# Nanobody variants against a head decoration protein

The target is the head decoration protein from Pseudodesulfovibrio.

Target sequence: MTRKYSSYTSLEQVRFVGDHPVLMKPLTLLSSGTVREVKAGTVLGKVTASDKHTEWDVSASDGSQNADLILAETVNVPASGDEKSVAYRHGEFLEIGLTFDPDANAAQILAAKDVLEAKGVYIK

Starting nanobody, numbered sequentially rather than by an antibody scheme: QVQLVESGGGSVQAGGSLRLSCAASGSFYRILEVGWFRQAPGKEREGVAALLVGIGATYYADSVKGRFTVSLDNAKNTVYLQMNSLKPEDTALYYCAAFVVLSDSSGDLSLQAYWGQGTQVTVSA

In silico complex, binder last:
């Protein structure tokens, strides 16, 4: 499997609007034992041990409690075998278009937004 | 392999409207993002509008904000640029560009940018 994006989509070859570059990266979404749909705009966290992603989970301790990326496309993740996809690692996004952990409170969501903004994922 | 086809360009008087289309065809897994660009003679190509297809987010250059609207027809795999209240300074060759996910025979994903040929928009005073 090619694991690298050709990088041309993150460079000056295509500039979409003004000073707001949209940068993407490939990733793998972990299966969870059941088929599930993960919608575009879902905030993702990274499981440190596997370097793979799942929905941002405020109650986790495996690394996925730290907001990392925004899923770029709606995908169906199989019960086993994980699913490859693409996520945004830079850009400016309206909060209304994003999905956070439904168990998160307002302070936890604010903290996640701060983490994302520090990485170049700006939320307005 | 992947082809973007613009249409809808033409000549119009100031204050008029045009709708540009960008239709994607060919062998691809999905389109993640479409952008509209323009280039007037003697100027650099500039971004006009963008649509992040999965999230539905739209972006506009300040010079067209409030006048131009990008939209998507999922059934036709076609993105539109509605241009209202056109001005002579909107005169340019307009290009569609798209970020497309390709899947090779090994199942590896790659992201590739494709450009259309351009369609001329001319706005007379």
């Amino acid at each position: 499997m090619t694991r690298k994006y050709s990088s041309y989509t993150s460079l000056e070859q295509v500039r979409f609007v003004g000073d707001h570059p949209v940068l993407m990266k490939p990733l793998t979404l972990l299966s969870s034992g059941t088929v599930r749909e993960v919608k575009a705009g879902t905030v993702l966290g990274k499981v440190t041990a596997s370097d793979k992603h799942t929905e941002w989970d405020v109650s986790a301790s495996d690394g996925s409690q730290n907001a990392d990326l925004i899923l770029a496309e709606t995908v169906n993740v199989p019960a086993s075998g994980d699913e490859k996809s693409v996520a945004y690692r830079h850009g400016e996004f309206l909060e209304i278009g994003l999905t956070f952990d439904p168990d998160a409170n307002a302070a936890q969501i604010l903290a996640a937004k701060d983490v994302l903004e520090a990485k170049g994922v700006y939320i307005k | 392999q992947v082809q973007l086809v613009e249409s809808g360009g033409g000549s119009v008087q100031a204050g008029g409207s045009l709708r540009l289309s960008c239709a994607a065809s060919g062998s691809f897994y999905r389109i993640l993002e479409v952008g509209w660009f323009r280039q007037a003679p003697g100027k650099e190509r500039e971004g006009v509008a963008a649509l992040l297809v999965g999230i539905g987010a739209t972006y506009y250059a300040d010079s067209v904000k409030g006048r131009f609207t990008v939209s998507l027809d999922n059934a036709k795999n076609t993105v539109y640029l509605q241009m209202n209240s056109l001005k002579p300074e909107d005169t340019a060759l307009y290009y569609c560009a798209a970020f497309v996910v390709l899947s090779d025979s090994s199942g590896d994903l790659s992201l590739q940018a494709y450009w259309g040929q351009g369609t001329q928009v001319t706005v007379s005073a």

Every structure and outcome here is a computational prediction, and none is measured in an assay.

1. Would Leu32Phe, Phe99Leu and Asp108Arg together hurt how this binder sticks to the target? Yes, they are predicted to hurt, so the starting design remains our baseline. In it, the binder's Leu32 in CDR1 rests against target Met24 and Val86. In CDR3, Phe99 covers target Val14, Phe16 and Met24, while Asp108 grazes target Lys84. The variant cannot be placed reliably, so a poorer fit around Met24 is only a guess.

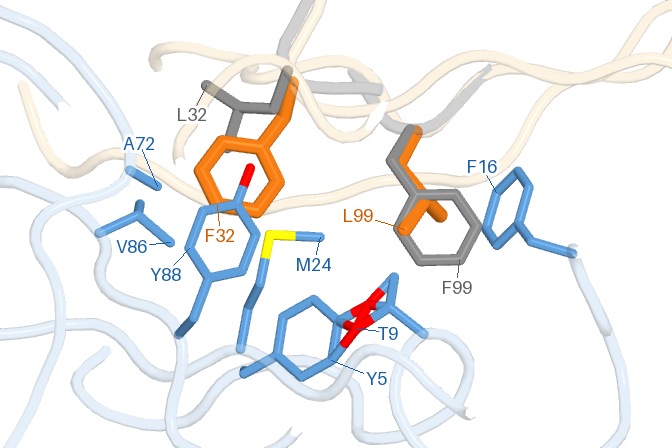
Leu32Phe and Phe99Leu overlaid on the baseline pose near target Phe16, Met24 and Val86, with old side chains gray, new ones orange and target residues blue. Only one of the repeated predictions is pictured each time, with dashes for its possible hydrogen bonds; some don't hold up in repeat predictions, and the text doesn't count them.

2. Is binding better after Leu52Tyr, Tyr59Arg and Leu111Met, or not? It is predicted to be worse. In the baseline's CDR2, Leu52 sits against target Val22, Tyr88 and Phe93, while Tyr59 meets target Val17 and Glu92, hydrogen-bonding to the latter's backbone. Leu111 in CDR3 touches target Met24. No dependable pose emerges to show which replacement does the damage.

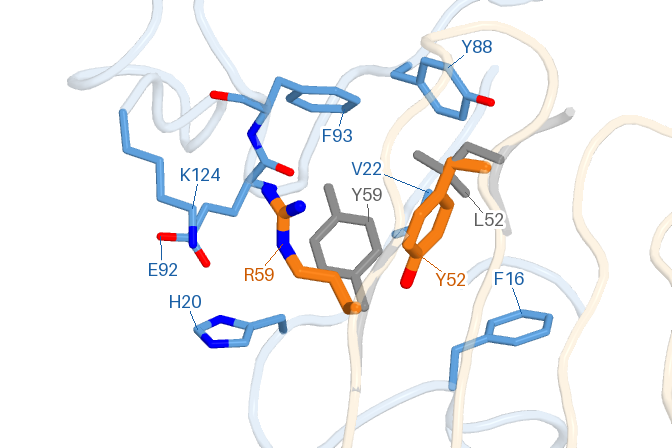
Leu52Tyr and Tyr59Arg overlaid on the baseline pose near target Val22, Tyr88, Glu92 and Phe93.

3. Would Leu32Ile, Glu33Gln and Val34Ala, all in CDR1, strengthen the binder's grip? Yes, the predicted gain is large, and this variant becomes the baseline. Ile32 keeps target Met24 and Val86 and adds Ala72 and Glu73. Gln33 keeps target Val22 and trades Phe16 for Met24, while Ala34 gives up a faint touch on target Phe16. The binder shifts, bringing its Leu109 onto target Ser85 and its Leu111 onto target Lys25. Removing a charge from a nonpolar patch plausibly helps, but no single replacement can take the credit.

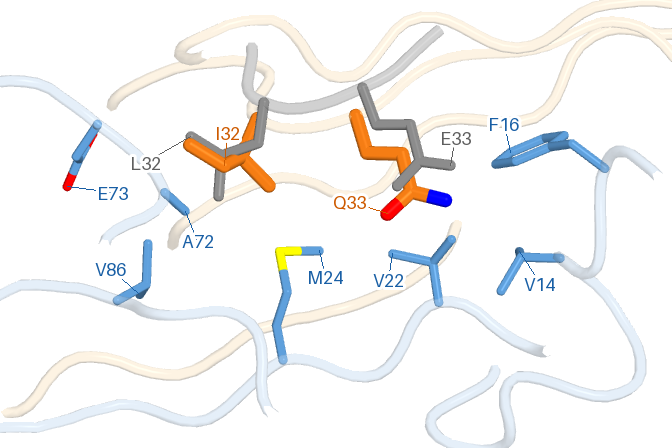
Leu32Ile and Glu33Gln with target Val22, Met24, Ala72, Glu73 and Val86.

4. What does Leu111Ser do to affinity? It lowers predicted affinity sharply. The baseline's CDR3 leucine lies across target Met24, Lys25 and Val86, and the variant finds no convincing pose. A small, polar serine probably cannot cover that much nonpolar surface.

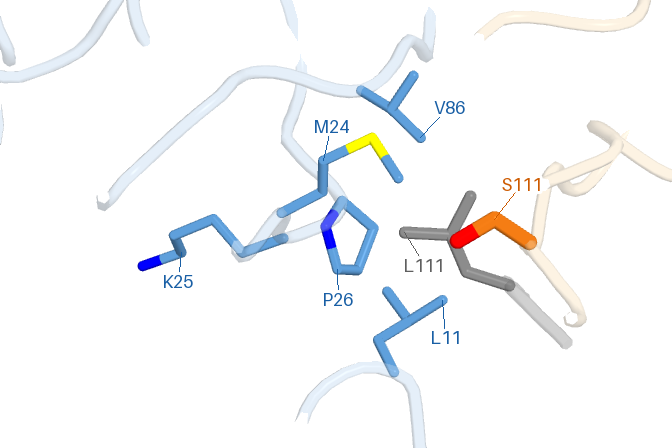
Leu111Ser with target Met24, Lys25 and Val86.

5. Would dropping Phe99Met from the panel mean missing a better binder? Yes, it is predicted to bind better, and it joins the baseline. In CDR3, Phe99 by now leans only on target Met24. Methionine keeps that contact and reaches target Leu11, which binder Ala113 also picks up. A flexible nonpolar chain may follow this surface better than a rigid ring.

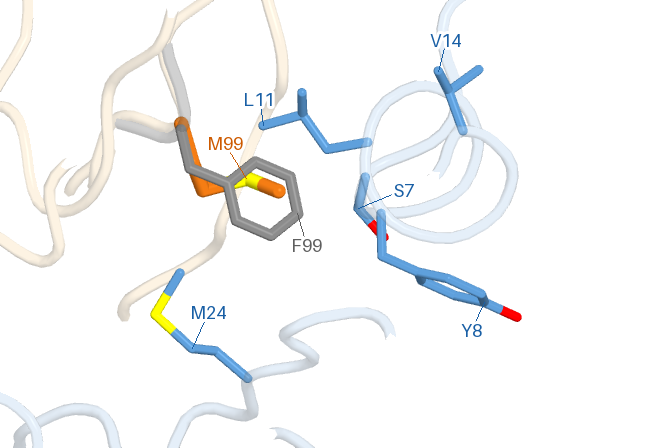
Phe99Met with target Leu11, Val14 and Met24.

6. Would Gly54Ser, Ala97Ile and Gln112Ser hurt binding? Yes, they are predicted to hurt badly. The original residues only skim the target: Gly54 in CDR2 at target Ala40 and Ala72, and Ala97 and Gln112 in CDR3 at target Phe16 and Ser7, respectively. Extra bulk at binder position 54 or 97 may be hard to accommodate, but without a trustworthy pose the cause stays open.

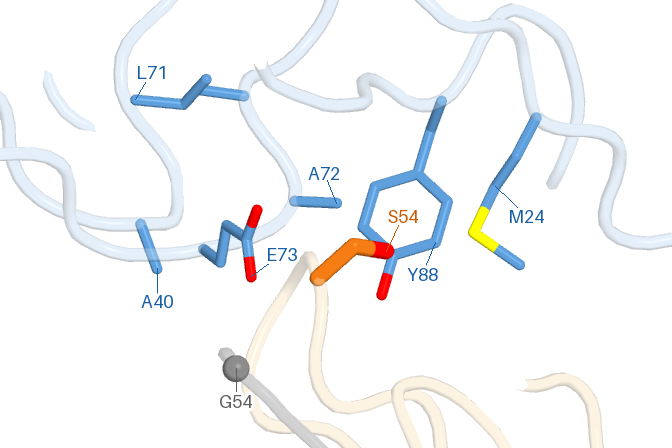
Gly54Ser overlaid on the baseline pose near target Ala40, Ala72 and Tyr88.

7. Is binding better after Gly107Asp, or not? No, the prediction is worse. This CDR3 glycine brushes target Lys84, whereas aspartate brushes target Arg3 and Lys4 without forming a salt bridge. Meanwhile binder Ile32 loses target Ala72 and Val86, and binder Gln33 loses target Val22. Perhaps the loop needs glycine's flexibility for the rest to settle.

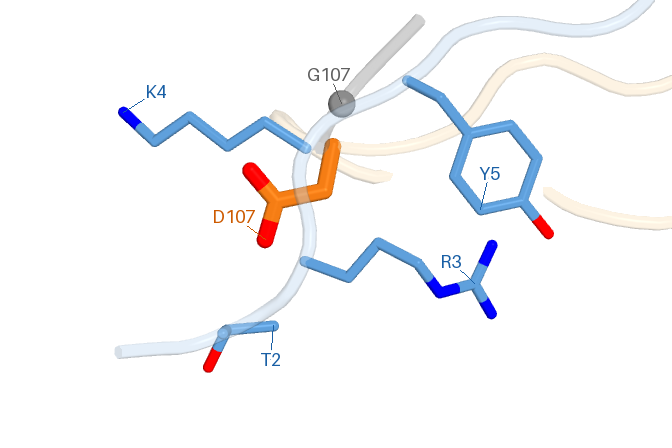
Gly107Asp with target Arg3 and Lys4.

8. Would Gln33Asn strengthen the grip? No, predicted binding stays roughly where it is, and the baseline keeps glutamine. That CDR1 side chain spans target Phe16, Val22 and Met24, while the shorter asparagine keeps Phe16 and hydrogen-bonds to target Tyr88. Packing also lapses between binder Leu52 and target Val22, and between binder Tyr59 and target Glu92. The gains and losses appear to cancel.

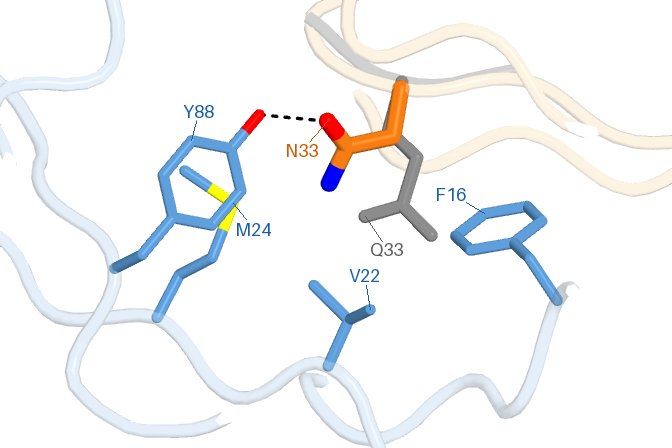
Gln33Asn with target Phe16, Val22, Met24 and Tyr88.

9. What does Leu111Thr do to affinity? It lowers the computed affinity. Of leucine's target partners, Met24, Lys25 and Val86, threonine holds only Val86. The pose moves, parting binder Gln33 from target Met24 and binder Leu52 from target Val22. Together with the serine result, this suggests the position needs leucine's nonpolar reach.

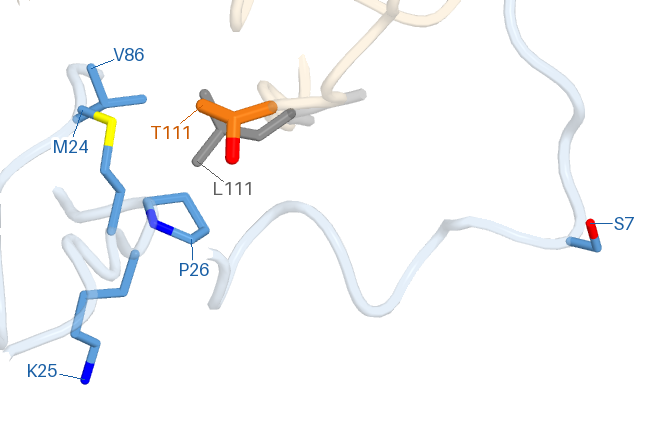
Leu111Thr with target Met24, Lys25 and Val86.

10. Would we miss a better binder by dropping the variant with Gln33Leu, Tyr59Asp and Val101Ile? No, its predicted binding declines steeply. Leu33 keeps glutamine's partners, and in CDR3 Ile101 trades a light touch on target Val86 for one on Glu73. Asp59 gains a salt bridge with target Lys124, but loses the hydrogen bond to target Glu92 and brings a negative charge close to that acid, making it a plausible culprit. Binder Ile32 and Leu52 also lose target Val86 and Val22, respectively.

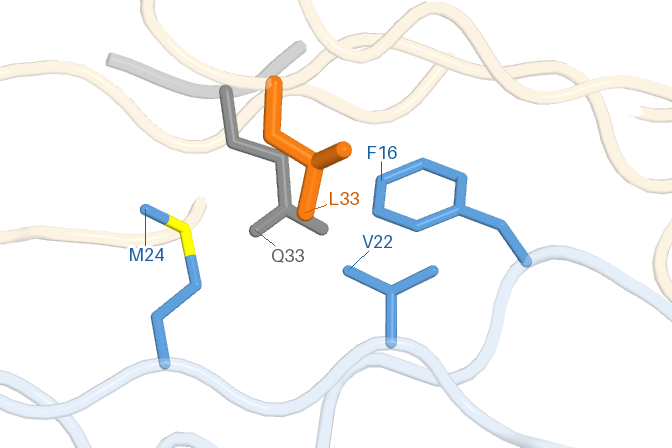
Gln33Leu in the combined variant, with target Phe16, Val22 and Met24.

11. Would Gln33Leu alone hurt how the binder sticks? No real effect is predicted, and the baseline stands. Like glutamine, leucine meets target Phe16, Val22 and Met24. Binder Trp115 gains target Leu11 as binder Leu52 loses target Val22. The previous decline therefore probably stems from Tyr59Asp, Val101Ile or the combination.

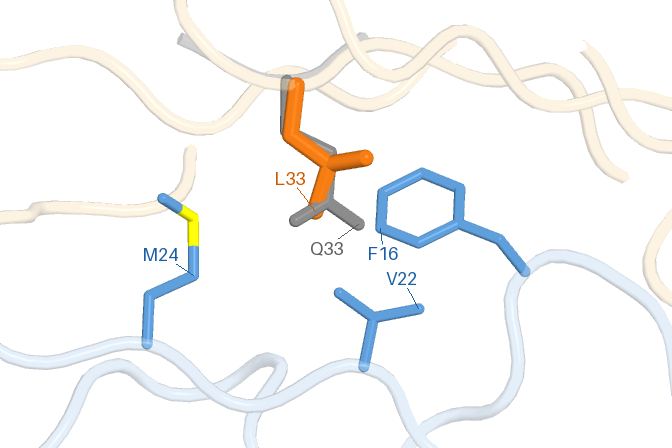
Gln33Leu alone, with target Phe16, Val22 and Met24.

12. Is binding better after Tyr29Ser, or not? Better, yes, according to the prediction, and serine enters the baseline. Neither residue at this CDR1 position makes lasting contact with the target. Elsewhere, the binder's framework Phe37 and CDR3 Ala97 settle onto target Leu11. The effect may be indirect, perhaps through loop shape, since local contacts do not explain it.

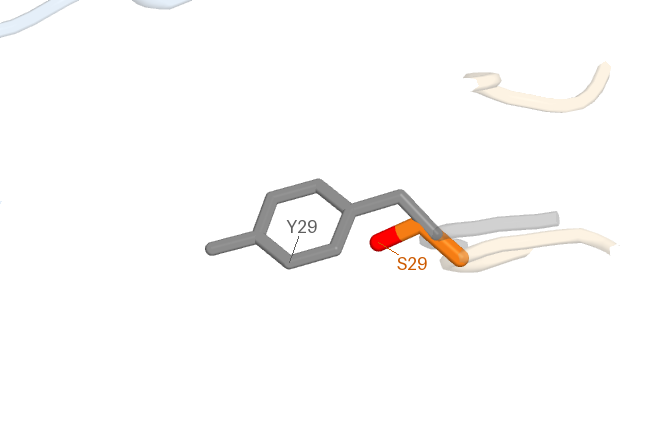
Tyr29Ser, with no target residue near enough to draw.

13. Would Ala98Arg tighten the binder's hold? No, it weakens the modelled grip. This CDR3 alanine just reaches target Leu11, while arginine finds no stable partner. The binder shifts: its Val101 and Gln112 gain target Val86 and Ser7, but its Phe37 and Ala97 leave target Leu11 and its Leu111 leaves target Lys25. The long, charged side chain may disturb the base of the loop.

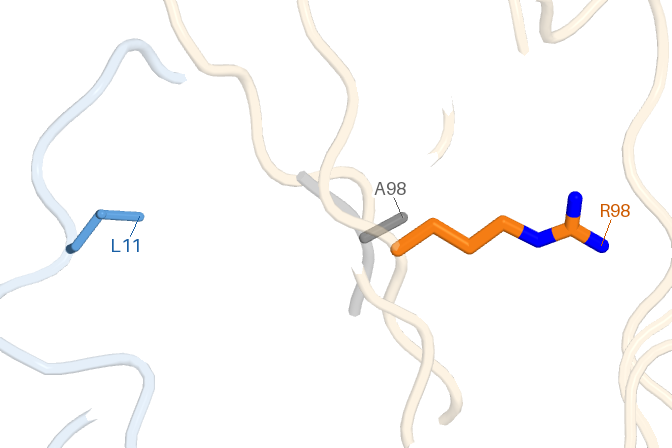
Ala98Arg with target Leu11.

14. What does Gln112Leu do to affinity? Nothing meaningful; predicted affinity holds steady, and the baseline is unchanged. The CDR3 glutamine has no persistent partner, whereas leucine rests on target Tyr5. Binder Phe37 and Ala97 come away from target Leu11, possibly offsetting that gain.

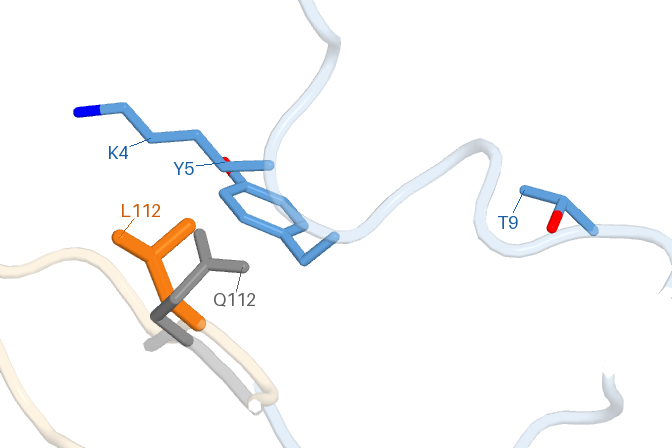
Gln112Leu with target Lys4, Tyr5 and Thr9.

15. Would leaving out Asp108Arg cost us a better binder? No, it is expected to bind about the same, so aspartate stays. The baseline's CDR3 Asp108 now forms a salt bridge with target Lys84, which arginine merely grazes. Binder Phe37 and Ala97 again lose target Leu11. Apparently neither the bridge nor those particular contacts are essential.

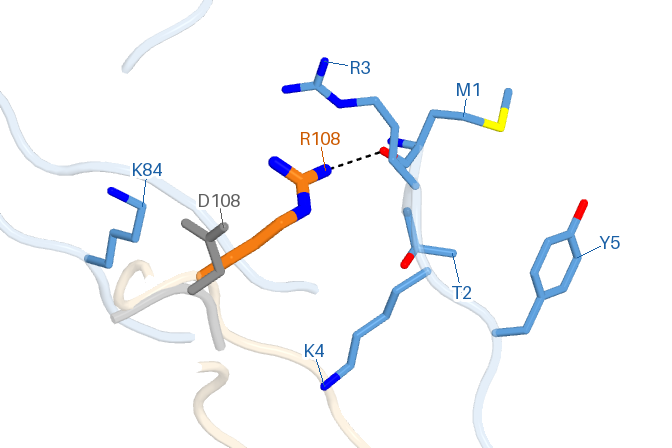
Asp108Arg with target Lys4, Tyr5 and Lys84.

16. Would Asp108Tyr hurt binding? No, the prediction shows no real effect, and the baseline again stands. Tyrosine gives up the salt bridge and lies against target Lys84 instead. With acidic, basic and aromatic residues faring alike, charge seems to matter little here.

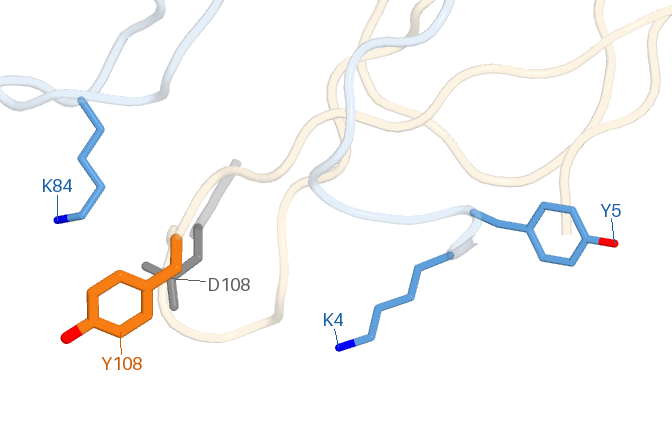
Asp108Tyr with target Lys4, Tyr5 and Lys84.

17. Is binding better after Gly54Ser, Ile55Pro and Ala98Asp, or not? It is predicted to be far worse. Ser54 gains hydrogen bonds to target Ala72 and Tyr88 and presses against target Glu73. But where Ile55 in CDR2 nestles among target Ala40, Gly41, Tyr88 and Phe93, proline scarcely reaches Tyr88. Asp98 has no regular partner, and binder Phe37 and Ala97 lose target Leu11. Lost nonpolar packing may outweigh the new hydrogen bonds, though the replacements are not tested separately.

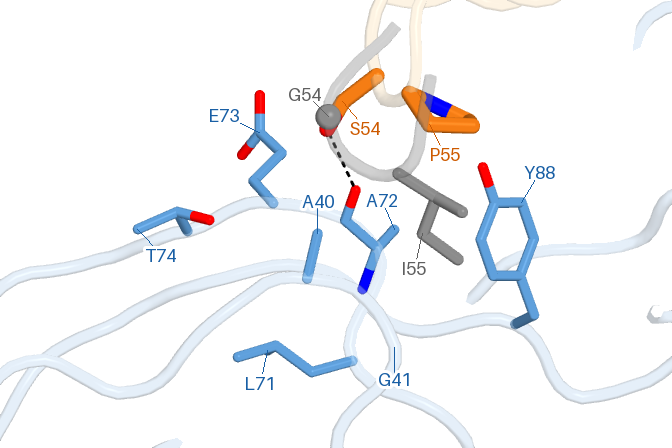
Ile55Pro and Gly54Ser with target Ala40, Gly41, Ala72, Glu73 and Tyr88.

18. Would Gln112Trp strengthen the grip? No, computed binding stays about level, and glutamine is retained. Tryptophan reaches target Ser6, where glutamine makes no sustained contact. As with leucine here, an added contact near the target's N-terminus seems to buy little.

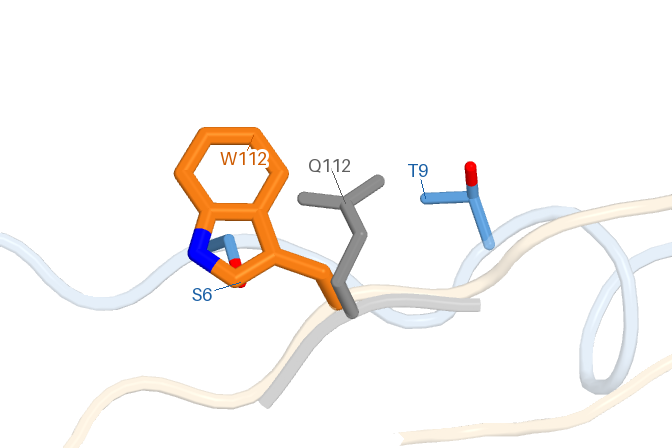
Gln112Trp with target Ser6 and Thr9.

The best design overall is variant 12, which carries Tyr29Ser, Leu32Ile, Glu33Gln, Val34Ala and Phe99Met. It is predicted to bind far better than the starting nanobody, and its interface is modelled with confidence.

Its sequence: QVQLVESGGGSVQAGGSLRLSCAASGSFSRIIQAGWFRQAPGKEREGVAALLVGIGATYYADSVKGRFTVSLDNAKNTVYLQMNSLKPEDTALYYCAAMVVLSDSSGDLSLQAYWGQGTQVTVSA

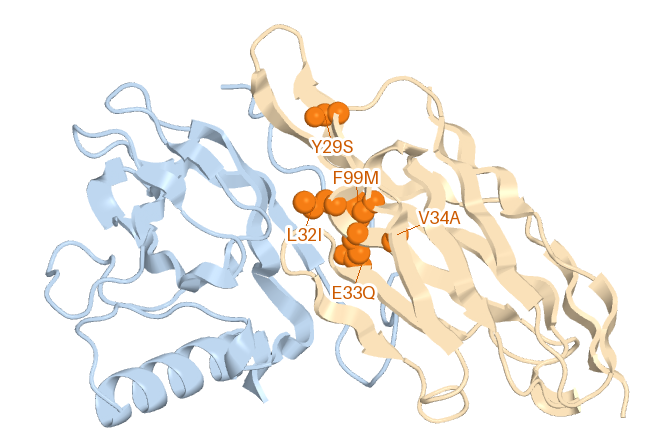
The final complex, with the target pale blue, the binder pale orange and side chains that differ from the start as orange spheres.

So what does this target want from a binder? The predictions favor mainly nonpolar coverage of target Met24 and its surroundings, supplied by binder Ile32, Gln33, Met99 and Leu111. They prefer methionine to phenylalanine at binder position 99, and leucine to small polar residues at 111. At position 33, uncharged glutamine, asparagine and leucine fare alike. Serine is favored over tyrosine at 29, although it has no steady target contact.

In CDR2, the favored design keeps aliphatic Leu52 and Ile55 against target Tyr88 and Phe93, and Tyr59 hydrogen-bonded to the backbone of target Glu92. These positions change only in combined variants, so their individual importance is inferred. Binder Arg30 pairs with target Glu73 but is never tested, while the salt bridge from binder Asp108 looks dispensable.

The predictions argue against serine or threonine at binder position 111, aspartate at 107 and arginine at 98. More tentatively, they disfavor proline at 55, a charged residue at 59 and serine at 54. Large nonpolar residues at 112 add contact without improving predicted binding.